The target was a LON peptidase substrate-binding domain-containing protein from Nitrospinaceae.

Target sequence: MTEKRQISLFPLPSTVFYPNTLLPLHIFEMRYREMVAHSIETGQWIGMVLLQSGWEEQYYESPPIDSIGCAGPIKKHTQQEDGKYNIVISGQTRFRVLDEFGDRPFRQANVELLTNIEDSPINKTEGSPFYNLASRFWNFRELLPEEKRGELELDLDNCRSLGDATDRMAHLLDFTLDQQRFFLEELNVEKRVAALLETLELKTRIVQQSSRFAREGLDSRWN

Starting minibinder: MKMSKKEIIKRLKKLLKKLLKAIKKDEDVDDDEDTEEFKEVAKKFFKTDDGWDEYQDIVLKVV

A model of the two together, with the target as the first chain:
């Protein structure tokens, strides 16, 4: 049995967000100001989805979108004197688009709400998936200059589940758009963990190896 | 033939992507031609300024 909901759609070319994260947005287009006003009045959630390749030719129409996104309510909003909005959306859940409806200036959809598969409570015991993931994240973070370490602040003590930990890491780690799409669309938490472990290992190895080679180049200059 | 800083960064990014591919394949990268080019490009990068922070930013964006 799947939970269904009607939501507004906000398609963007390069913005992905995840459950339990906050997304600040500046809203200036008239159609999306109407979307925000509708959400404030009715409580309808806003769902973020990626535009598919080639969207530029159809931007003013209904360009094709991915089927999976993340949705949630407006947590905060302010309206400027010119009618533009600054909002913060609170990510609540992943969704899959079933069909689109309506004749408003912005798109709306019937969606299926999606839940994690193979999720688990936080288990901090050595050797657990959470412990292994946190350890690899920490080891990678320690290779970085102090300023960059500050950008990777992760409050692991407040994660609600292993899946929540993966979503927060996907949000924090500077992934390509294709990687961000993968972490959004993959419902199986064990698969997200495996991909994070592999990616963190690769990030660690390239930082270590490239730094070694750079130092070797520098030393030959001074020698 | 002096490269601009933008050209140095572009070349560095290409070499980092090759290094990433070699790491994924668990290949030995010591003493190969791409590693020697990497060292020469890094030499040029650090001649233009200060740079371990900027260098690390470039590395992190490749991965």
């Amino acid at each position: 049995m799947t939970e269904k909901r009607q939501i507004s759609l906000f398609p963007l070319p390069s913005t992905v967000f995840y459950p339990n994260t906050l997304l600040p947005l500046h809203i200036f287009e008239m159609r999306y100001r109407e979307m925000v006003a509708h959400s404030i009045e009715t409580g309808q959630w806003i769902g973020m989805v990626l535009l598919q390749s080639g969207w530029e030719e159809q931007y003013y129409e209904s360009p094709p979108i991915d089927s999976i996104g993340c949705a949630g309510p407006i947590k905060k909003h302010t309206q400027q004197e010119d009618g533009k909005y600054n909002i913060v959306i609170s990510g609540q859940t992943r969704f899959r688009v079933l069909d689109e409806f309506g004749d408003r200036p912005f798109r709306q959809a019937n969606v299926e709400l999606l839940t994690n598969i193979e999720d688990s409570p936080i288990n901090k015991t050595e050797g657990s998936p959470f412990y292994n993931l946190a350890s690899r994240f920490w080891n990678f973070r320690e290779l970085l200059p102090e300023e960059k370490r500050g950008e990777l602040e992760l409050d692991l003590d407040n994660c609600r589940s292993l899946g929540d930990a993966t979503d927060r890491m996907a949000h924090l780690l500077d992934f390509t758009l294709d990687q961000q799409r993968f972490f959004l669309e993959e419902l199986n938490v064990e698969k997200r963990v495996a991909a994070l472990l592999e990616t963190l290992e690769l990030k660690t190895r390239i930082v270590q190896q490239s730094s070694r080679f750079a130092r070797e180049g520098l030393d030959s200059r001074w020698n | 033939m002096k490269m601009s800083k933008k050209e140095i960064i572009k070349r560095l990014k290409k070499l980092l992507k090759k290094l990433l591919k070699a790491i994924k394949k668990d290949e030995d990268v010591d003493d190969d031609e791409d590693t020697e080019e990497f060292k020469e490009v890094a030499k040029k990068f650090f001649k233009t300024d200060d740079g371990w922070d900027e260098y690390q930013d470039i590395v992190l964006k490749v991965v």

All structures and binding outcomes here were predicted by computer, not measured.

Round 1 made the substitution Val29→Thr in a binder loop, where valine rested against the target's Phe213. The variant ranked about the same and was not kept. It could not be placed reliably on the target, leaving threonine's role unclear.

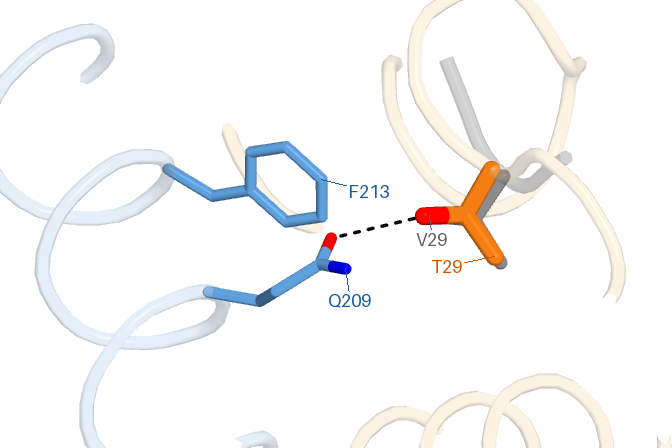
Val29→Thr, with the old side chain in gray, the new one in orange, and target Gln209 and Phe213 in blue. These views use one predicted model apiece and draw its polar contacts as dashes; some don't hold up in repeat predictions, and the text doesn't count them.

Round 2 paired Ile23→Val in the binder's first helix with Asp26→Pro in the loop. Isoleucine had touched target Arg205 and Ile206, while aspartate formed a salt bridge with Arg205. The pair ranked worse than the starting design and gave no dependable pose. Losing the charge or shortening the hydrophobic side chain could have been responsible.

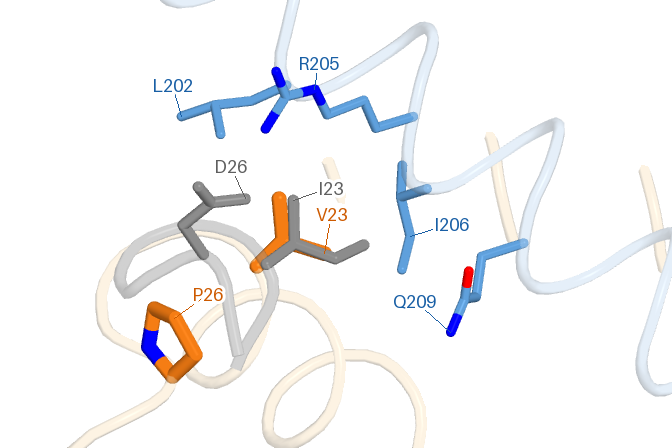
Ile23→Val and Asp26→Pro near target Leu202, Arg205, Ile206 and Gln209.

Round 3 combined Leu20→Trp in the first helix with Val59→Thr in the third. Leucine had contacted target Leu202 and Ile206, and valine target Val207. Together, the substitutions were expected to hurt. The binding arrangement was uncertain, but these nonpolar patches may have suited neither a bulky ring nor a hydroxyl.

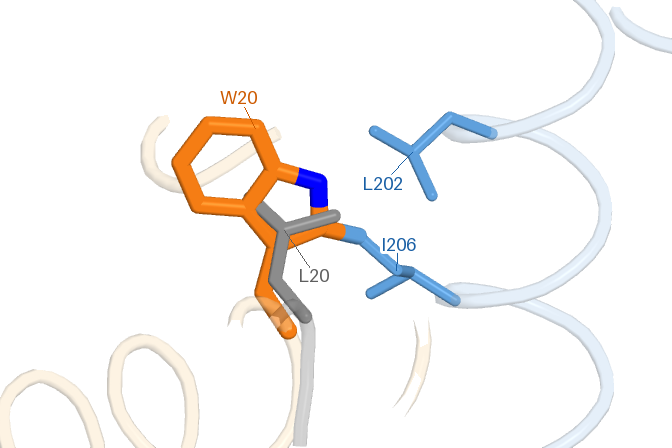
Leu20→Trp beside target Leu202 and Ile206.

Round 4 tried Val59→His alone, again opposite target Val207. This was expected to reduce affinity. No convincing pose emerged, though histidine was plausibly too large or polar for the spot.

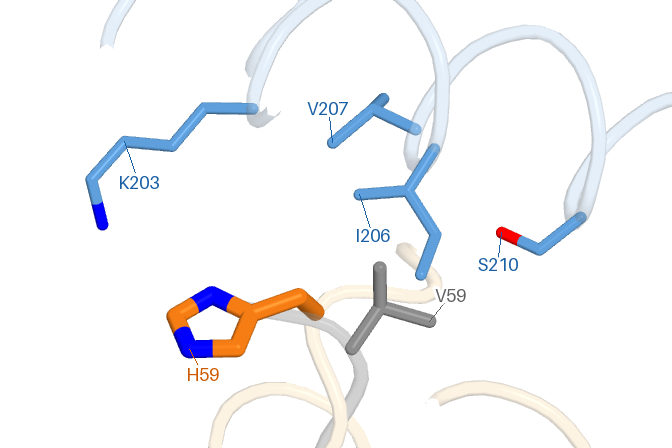
Val59→His, overlaid on the earlier pose, with target Lys203, Ile206, Val207 and Ser210.

Round 5 altered the second helix with Phe38→Leu and Lys43→Arg. Phenylalanine had lain against target Ser210 and Phe213, while lysine touched target Gly217 and hydrogen-bonded to Ser220. The variant ranked far better and became the best design so far.

Leucine kept the Phe213 contact, and arginine hydrogen-bonded to the Gly217 backbone and reached target Arg221. Elsewhere, binder Val59 gained target Ser210, and binder Leu16 lost target Ile206. A smaller side chain may have let the helix settle more comfortably, though this round could not apportion the credit.

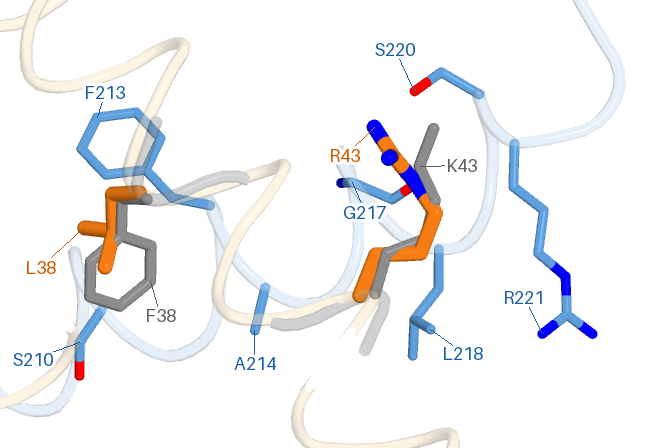
Phe38→Leu and Lys43→Arg with target Ser210, Phe213, Gly217, Ser220 and Arg221.

Round 6 added Lys39→Arg and Phe46→Tyr to that helix. Lysine had met target Phe213, Glu216 and Gly217, pairing its charge with the glutamate, and phenylalanine had touched target Leu218. The result ranked far worse, with no reliable placement. Arginine's broader tip or tyrosine's hydroxyl might have fitted poorly.

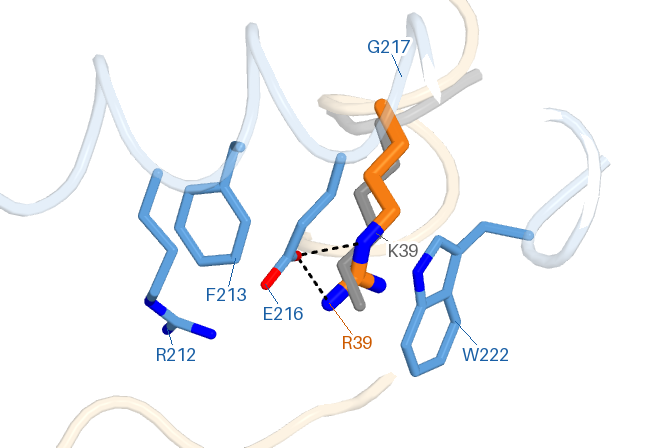
Lys39→Arg near target Phe213, Glu216 and Gly217.

Round 7 introduced Leu19→Arg in the first helix and Val63→Asp at the binder's tail. Leucine had covered target Ile206, Ser210 and Phe213. Valine had touched target Lys203 and Ile206, with a backbone hydrogen bond to Gln179. A large drop in affinity was expected. The pose was unresolved, but placing charges beside nonpolar Ile206 was a likely cost.

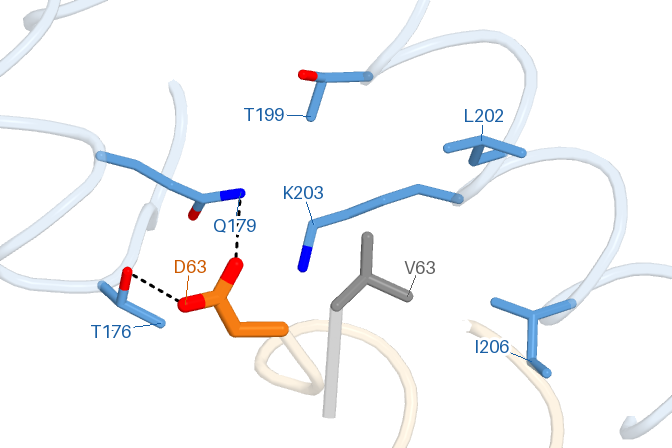
Val63→Asp with target Gln179, Lys203 and Ile206.

Round 8 tested Gln56→Ile in the third helix, where glutamine leaned on target Pro145. It was expected to enhance affinity and was carried forward. Isoleucine contacted target Leu144, Pro145 and Val207, suggesting that this hydrophobic patch preferred a hydrocarbon to an amide. The binder also shifted: its Leu15, Ala42 and Arg43 picked up target Phe213, while its Leu19 and Val29 let go of that ring.

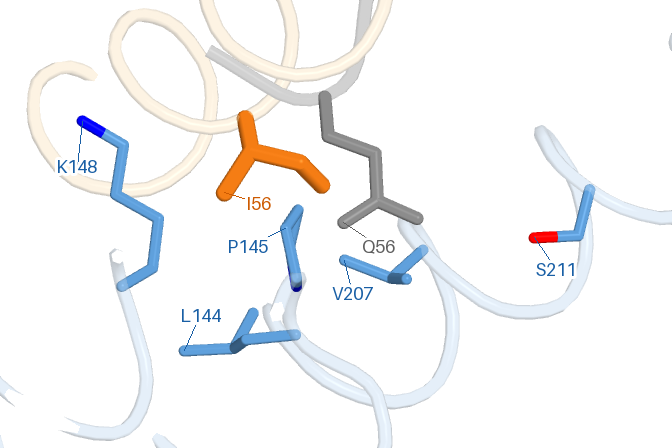
Gln56→Ile among target Leu144, Pro145 and Val207.

Round 9 stayed on that helix with Asp53→Thr and Val59→Ala. Aspartate had sat against target Pro145, near negatively charged Glu147, and valine by then touched target Ile206. The pair ranked better and became the best design so far. Threonine met target Lys148, alanine only grazed Ile206, and binder Trp52 gained Pro145. Relief of charge repulsion was a plausible reason, although neither substitution was tested alone.

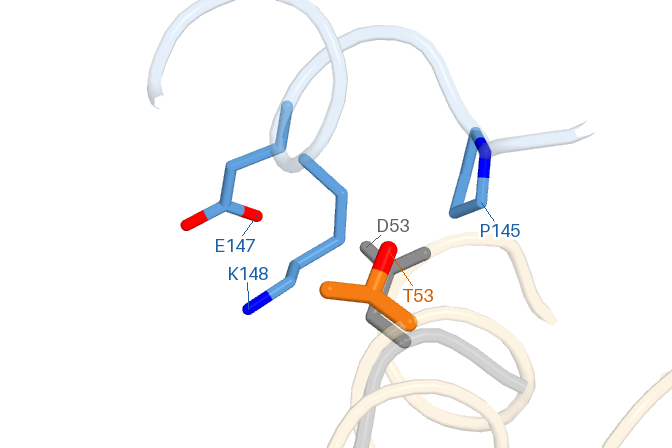
Asp53→Thr beside target Pro145, Glu147 and Lys148.

Round 10 combined Ile9→Val with Val29→Thr. The isoleucine, in the first helix, had no lasting target contact, while the loop valine now rested on target Gln209 and Phe213. This combination was expected to hurt greatly. Neither new residue held a steady contact, so lost loop packing seemed the likelier cause.

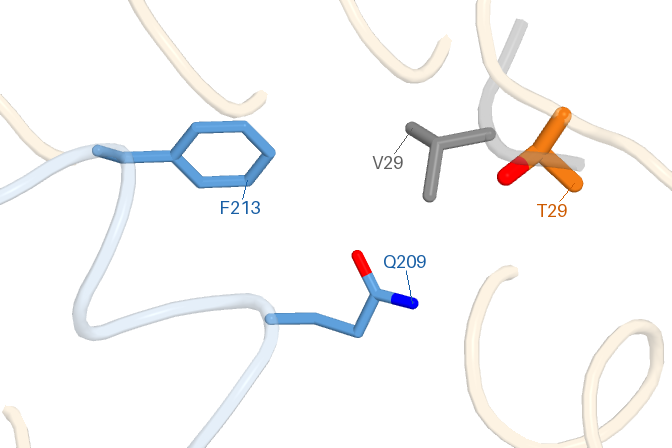
Val29→Thr with target Gln209 and Phe213.

Round 11 brought Leu20→Ala, at a contact with target Leu202, and Asp49→Gly, at a third-helix position with no regular target partner. The ranking was essentially unchanged, and neither was kept. Alanine merely brushed target Leu202 and Ile206. Binder Leu19 and Ile23 gained contacts as Phe46 and Trp52 lost some, perhaps balancing out.

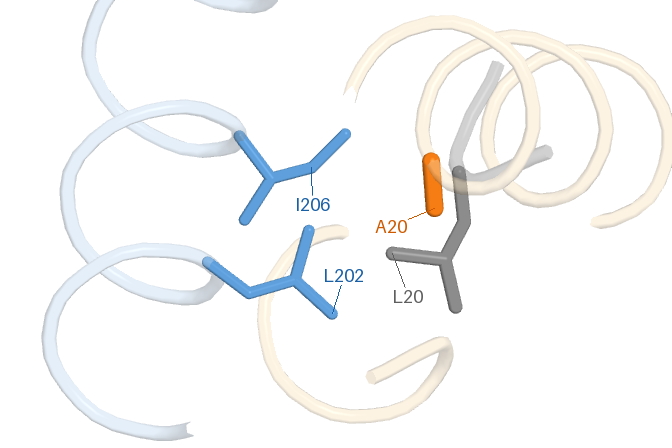
Leu20→Ala beside target Leu202 and Ile206.

Round 12 tried Asp26→Gly and Lys61→Asp. The loop aspartate had formed the salt bridge to target Arg205, and the third-helix lysine had touched target Asp174. The design ranked far worse. Neither replacement engaged the target consistently. The broken bridge and the new negative charge near Asp174 could each have contributed.

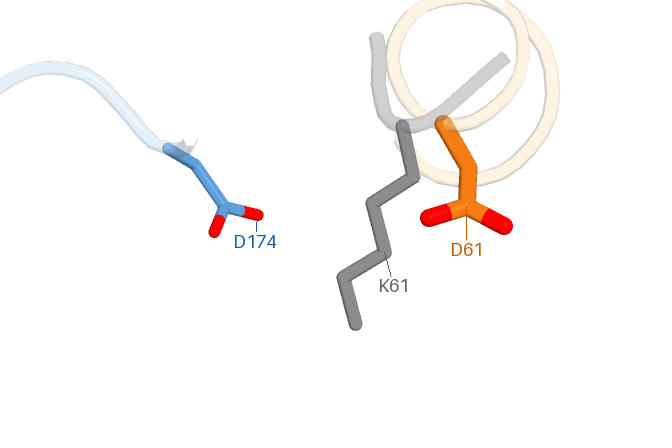
Lys61→Asp with target Asp174.

Round 13 made Ile23→Glu and, in the third helix, Leu60→Gln. Isoleucine had contacted target Arg205 and Ile206, and leucine target Phe140 and Lys203, each also making a backbone hydrogen bond. These changes were expected to reduce affinity sharply. The binder moved to another surface, where glutamate formed a salt bridge with target Lys75 and glutamine touched target Leu12. Removing hydrophobic anchors probably made the original site less favorable.

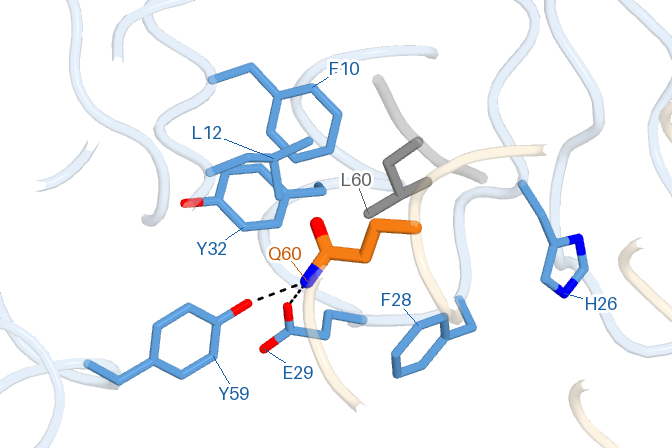
Leu60→Gln, with the old binder overlaid on the new pose, near target Phe10, Leu12 and Phe28.

Round 14 restored a starting residue through Leu38→Phe, where leucine had touched target Phe213. It ranked far worse than the best design so far. Phenylalanine reached both Phe213 and target Ser210, while binder Trp52 lost Ser210, possibly through crowding. This single reversal showed that leucine mattered in its own right, at least in this background.

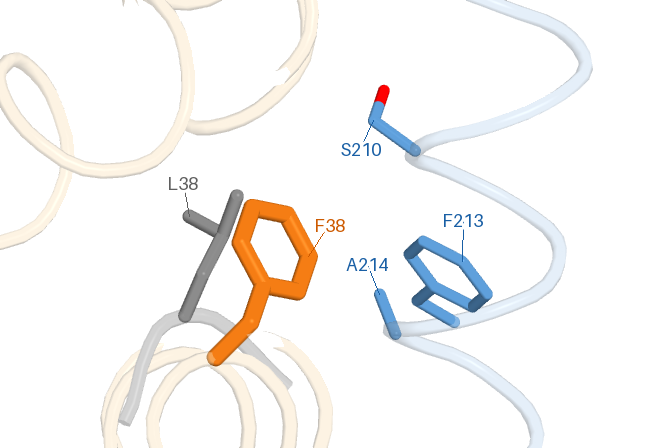
Leu38→Phe with target Ser210, Phe213 and Ala214.

Round 15 revisited Val29→Thr alone, at the contact with target Gln209 and Phe213. This time it was expected to hurt badly. Threonine scarcely reached Phe213, although binder Asp30 gained a salt bridge to target Arg212. Since the same substitution was neutral in round 1, the design may have grown more dependent on valine's nonpolar contact.

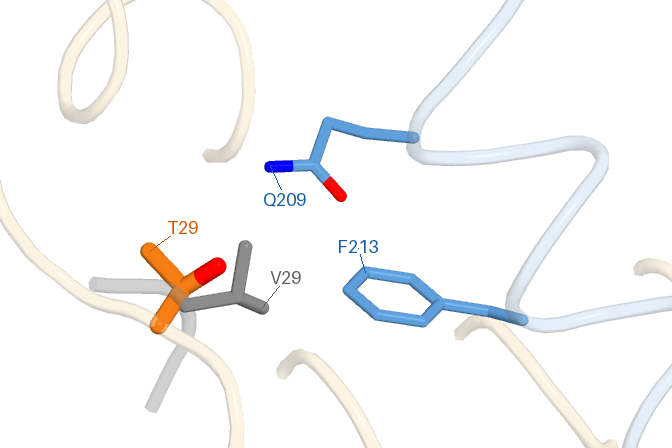
Val29→Thr near target Gln209 and Phe213.

Round 16 joined Asp26→Phe with Lys39→Arg. The old residues had formed salt bridges with target Arg205 and Glu216, respectively, and lysine also touched target Phe213. The variant ranked far worse and yielded no trustworthy pose. Phenylalanine could not have replaced aspartate's charge pairing, but arginine may have shared the blame.

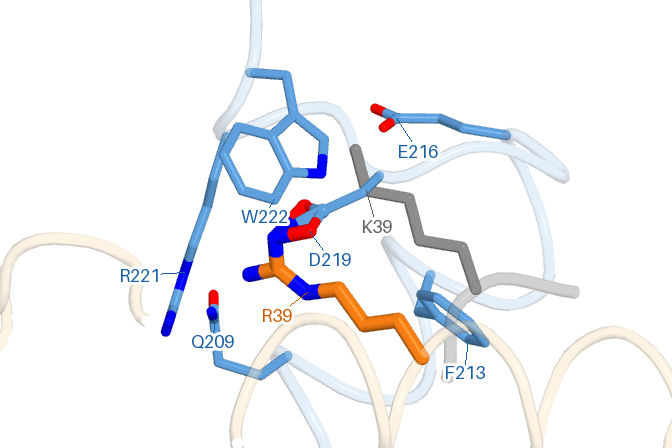
Lys39→Arg beside target Phe213 and Glu216.

Round 17 reversed a charge with Arg43→Glu, where arginine had lain against target Ala214 and Gly217. Affinity was expected to fall steeply. Glutamate retained only Gly217. That small contact change hardly explained the result, though a negative charge may have been unwelcome near the exposed carbonyls at the end of the target helix.

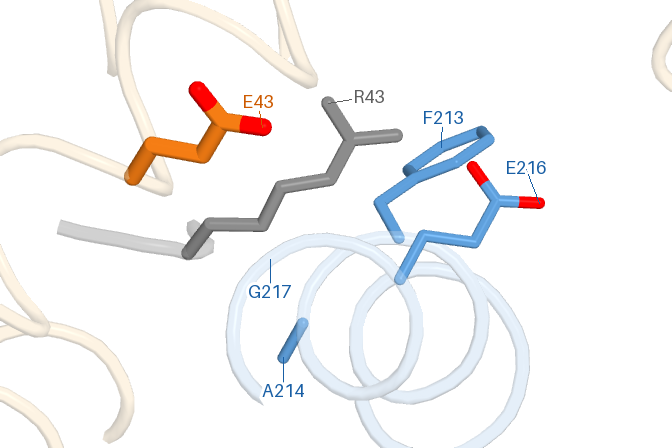
Arg43→Glu with target Phe213, Ala214, Glu216 and Gly217.

The best design overall came from round 9 and carried Phe38→Leu, Lys43→Arg, Asp53→Thr, Gln56→Ile and Val59→Ala. It ranked far better than the start, with a confidently predicted interface.

Final sequence: MKMSKKEIIKRLKKLLKKLLKAIKKDEDVDDDEDTEELKEVARKFFKTDDGWTEYIDIALKVV

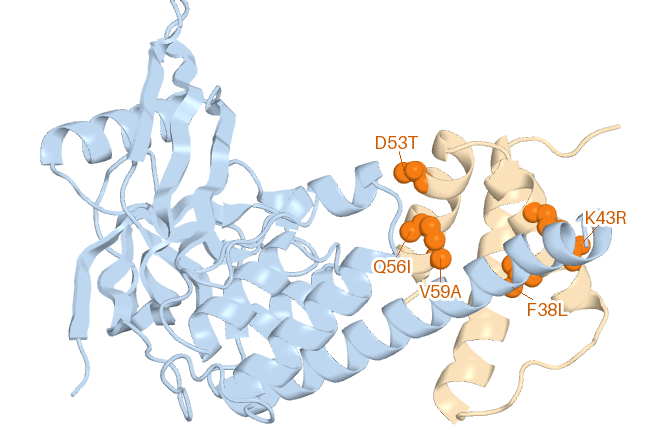
The final complex, with the target in pale blue, the binder in pale orange and the substituted side chains as orange spheres.

The predictions favored a largely hydrophobic binder face along the target helix from Leu202 to Leu218. The clearest preferences were leucine over phenylalanine at binder position 38 and valine over threonine at 29, both against target Phe213, along with isoleucine at 56 against target Pro145 and Val207. Binder Leu19, Ile23, Phe46, Leu60 and Val63 also looked worth preserving, though they were changed only in pairs. Binder Trp52 and Tyr55 supplied further, untested contacts.

Around that face, the predictions favored arginine over glutamate at binder position 43. Less certainly, they supported binder Asp26 opposite target Arg205, binder Lys39 and Lys61 opposite target Glu216 and Asp174, and a neutral residue at binder position 53 together with a small one at 59. They argued against putting charged or polar groups on the hydrophobic anchors, breaking the salt bridge at position 26, and adding bulk at 38 or 59.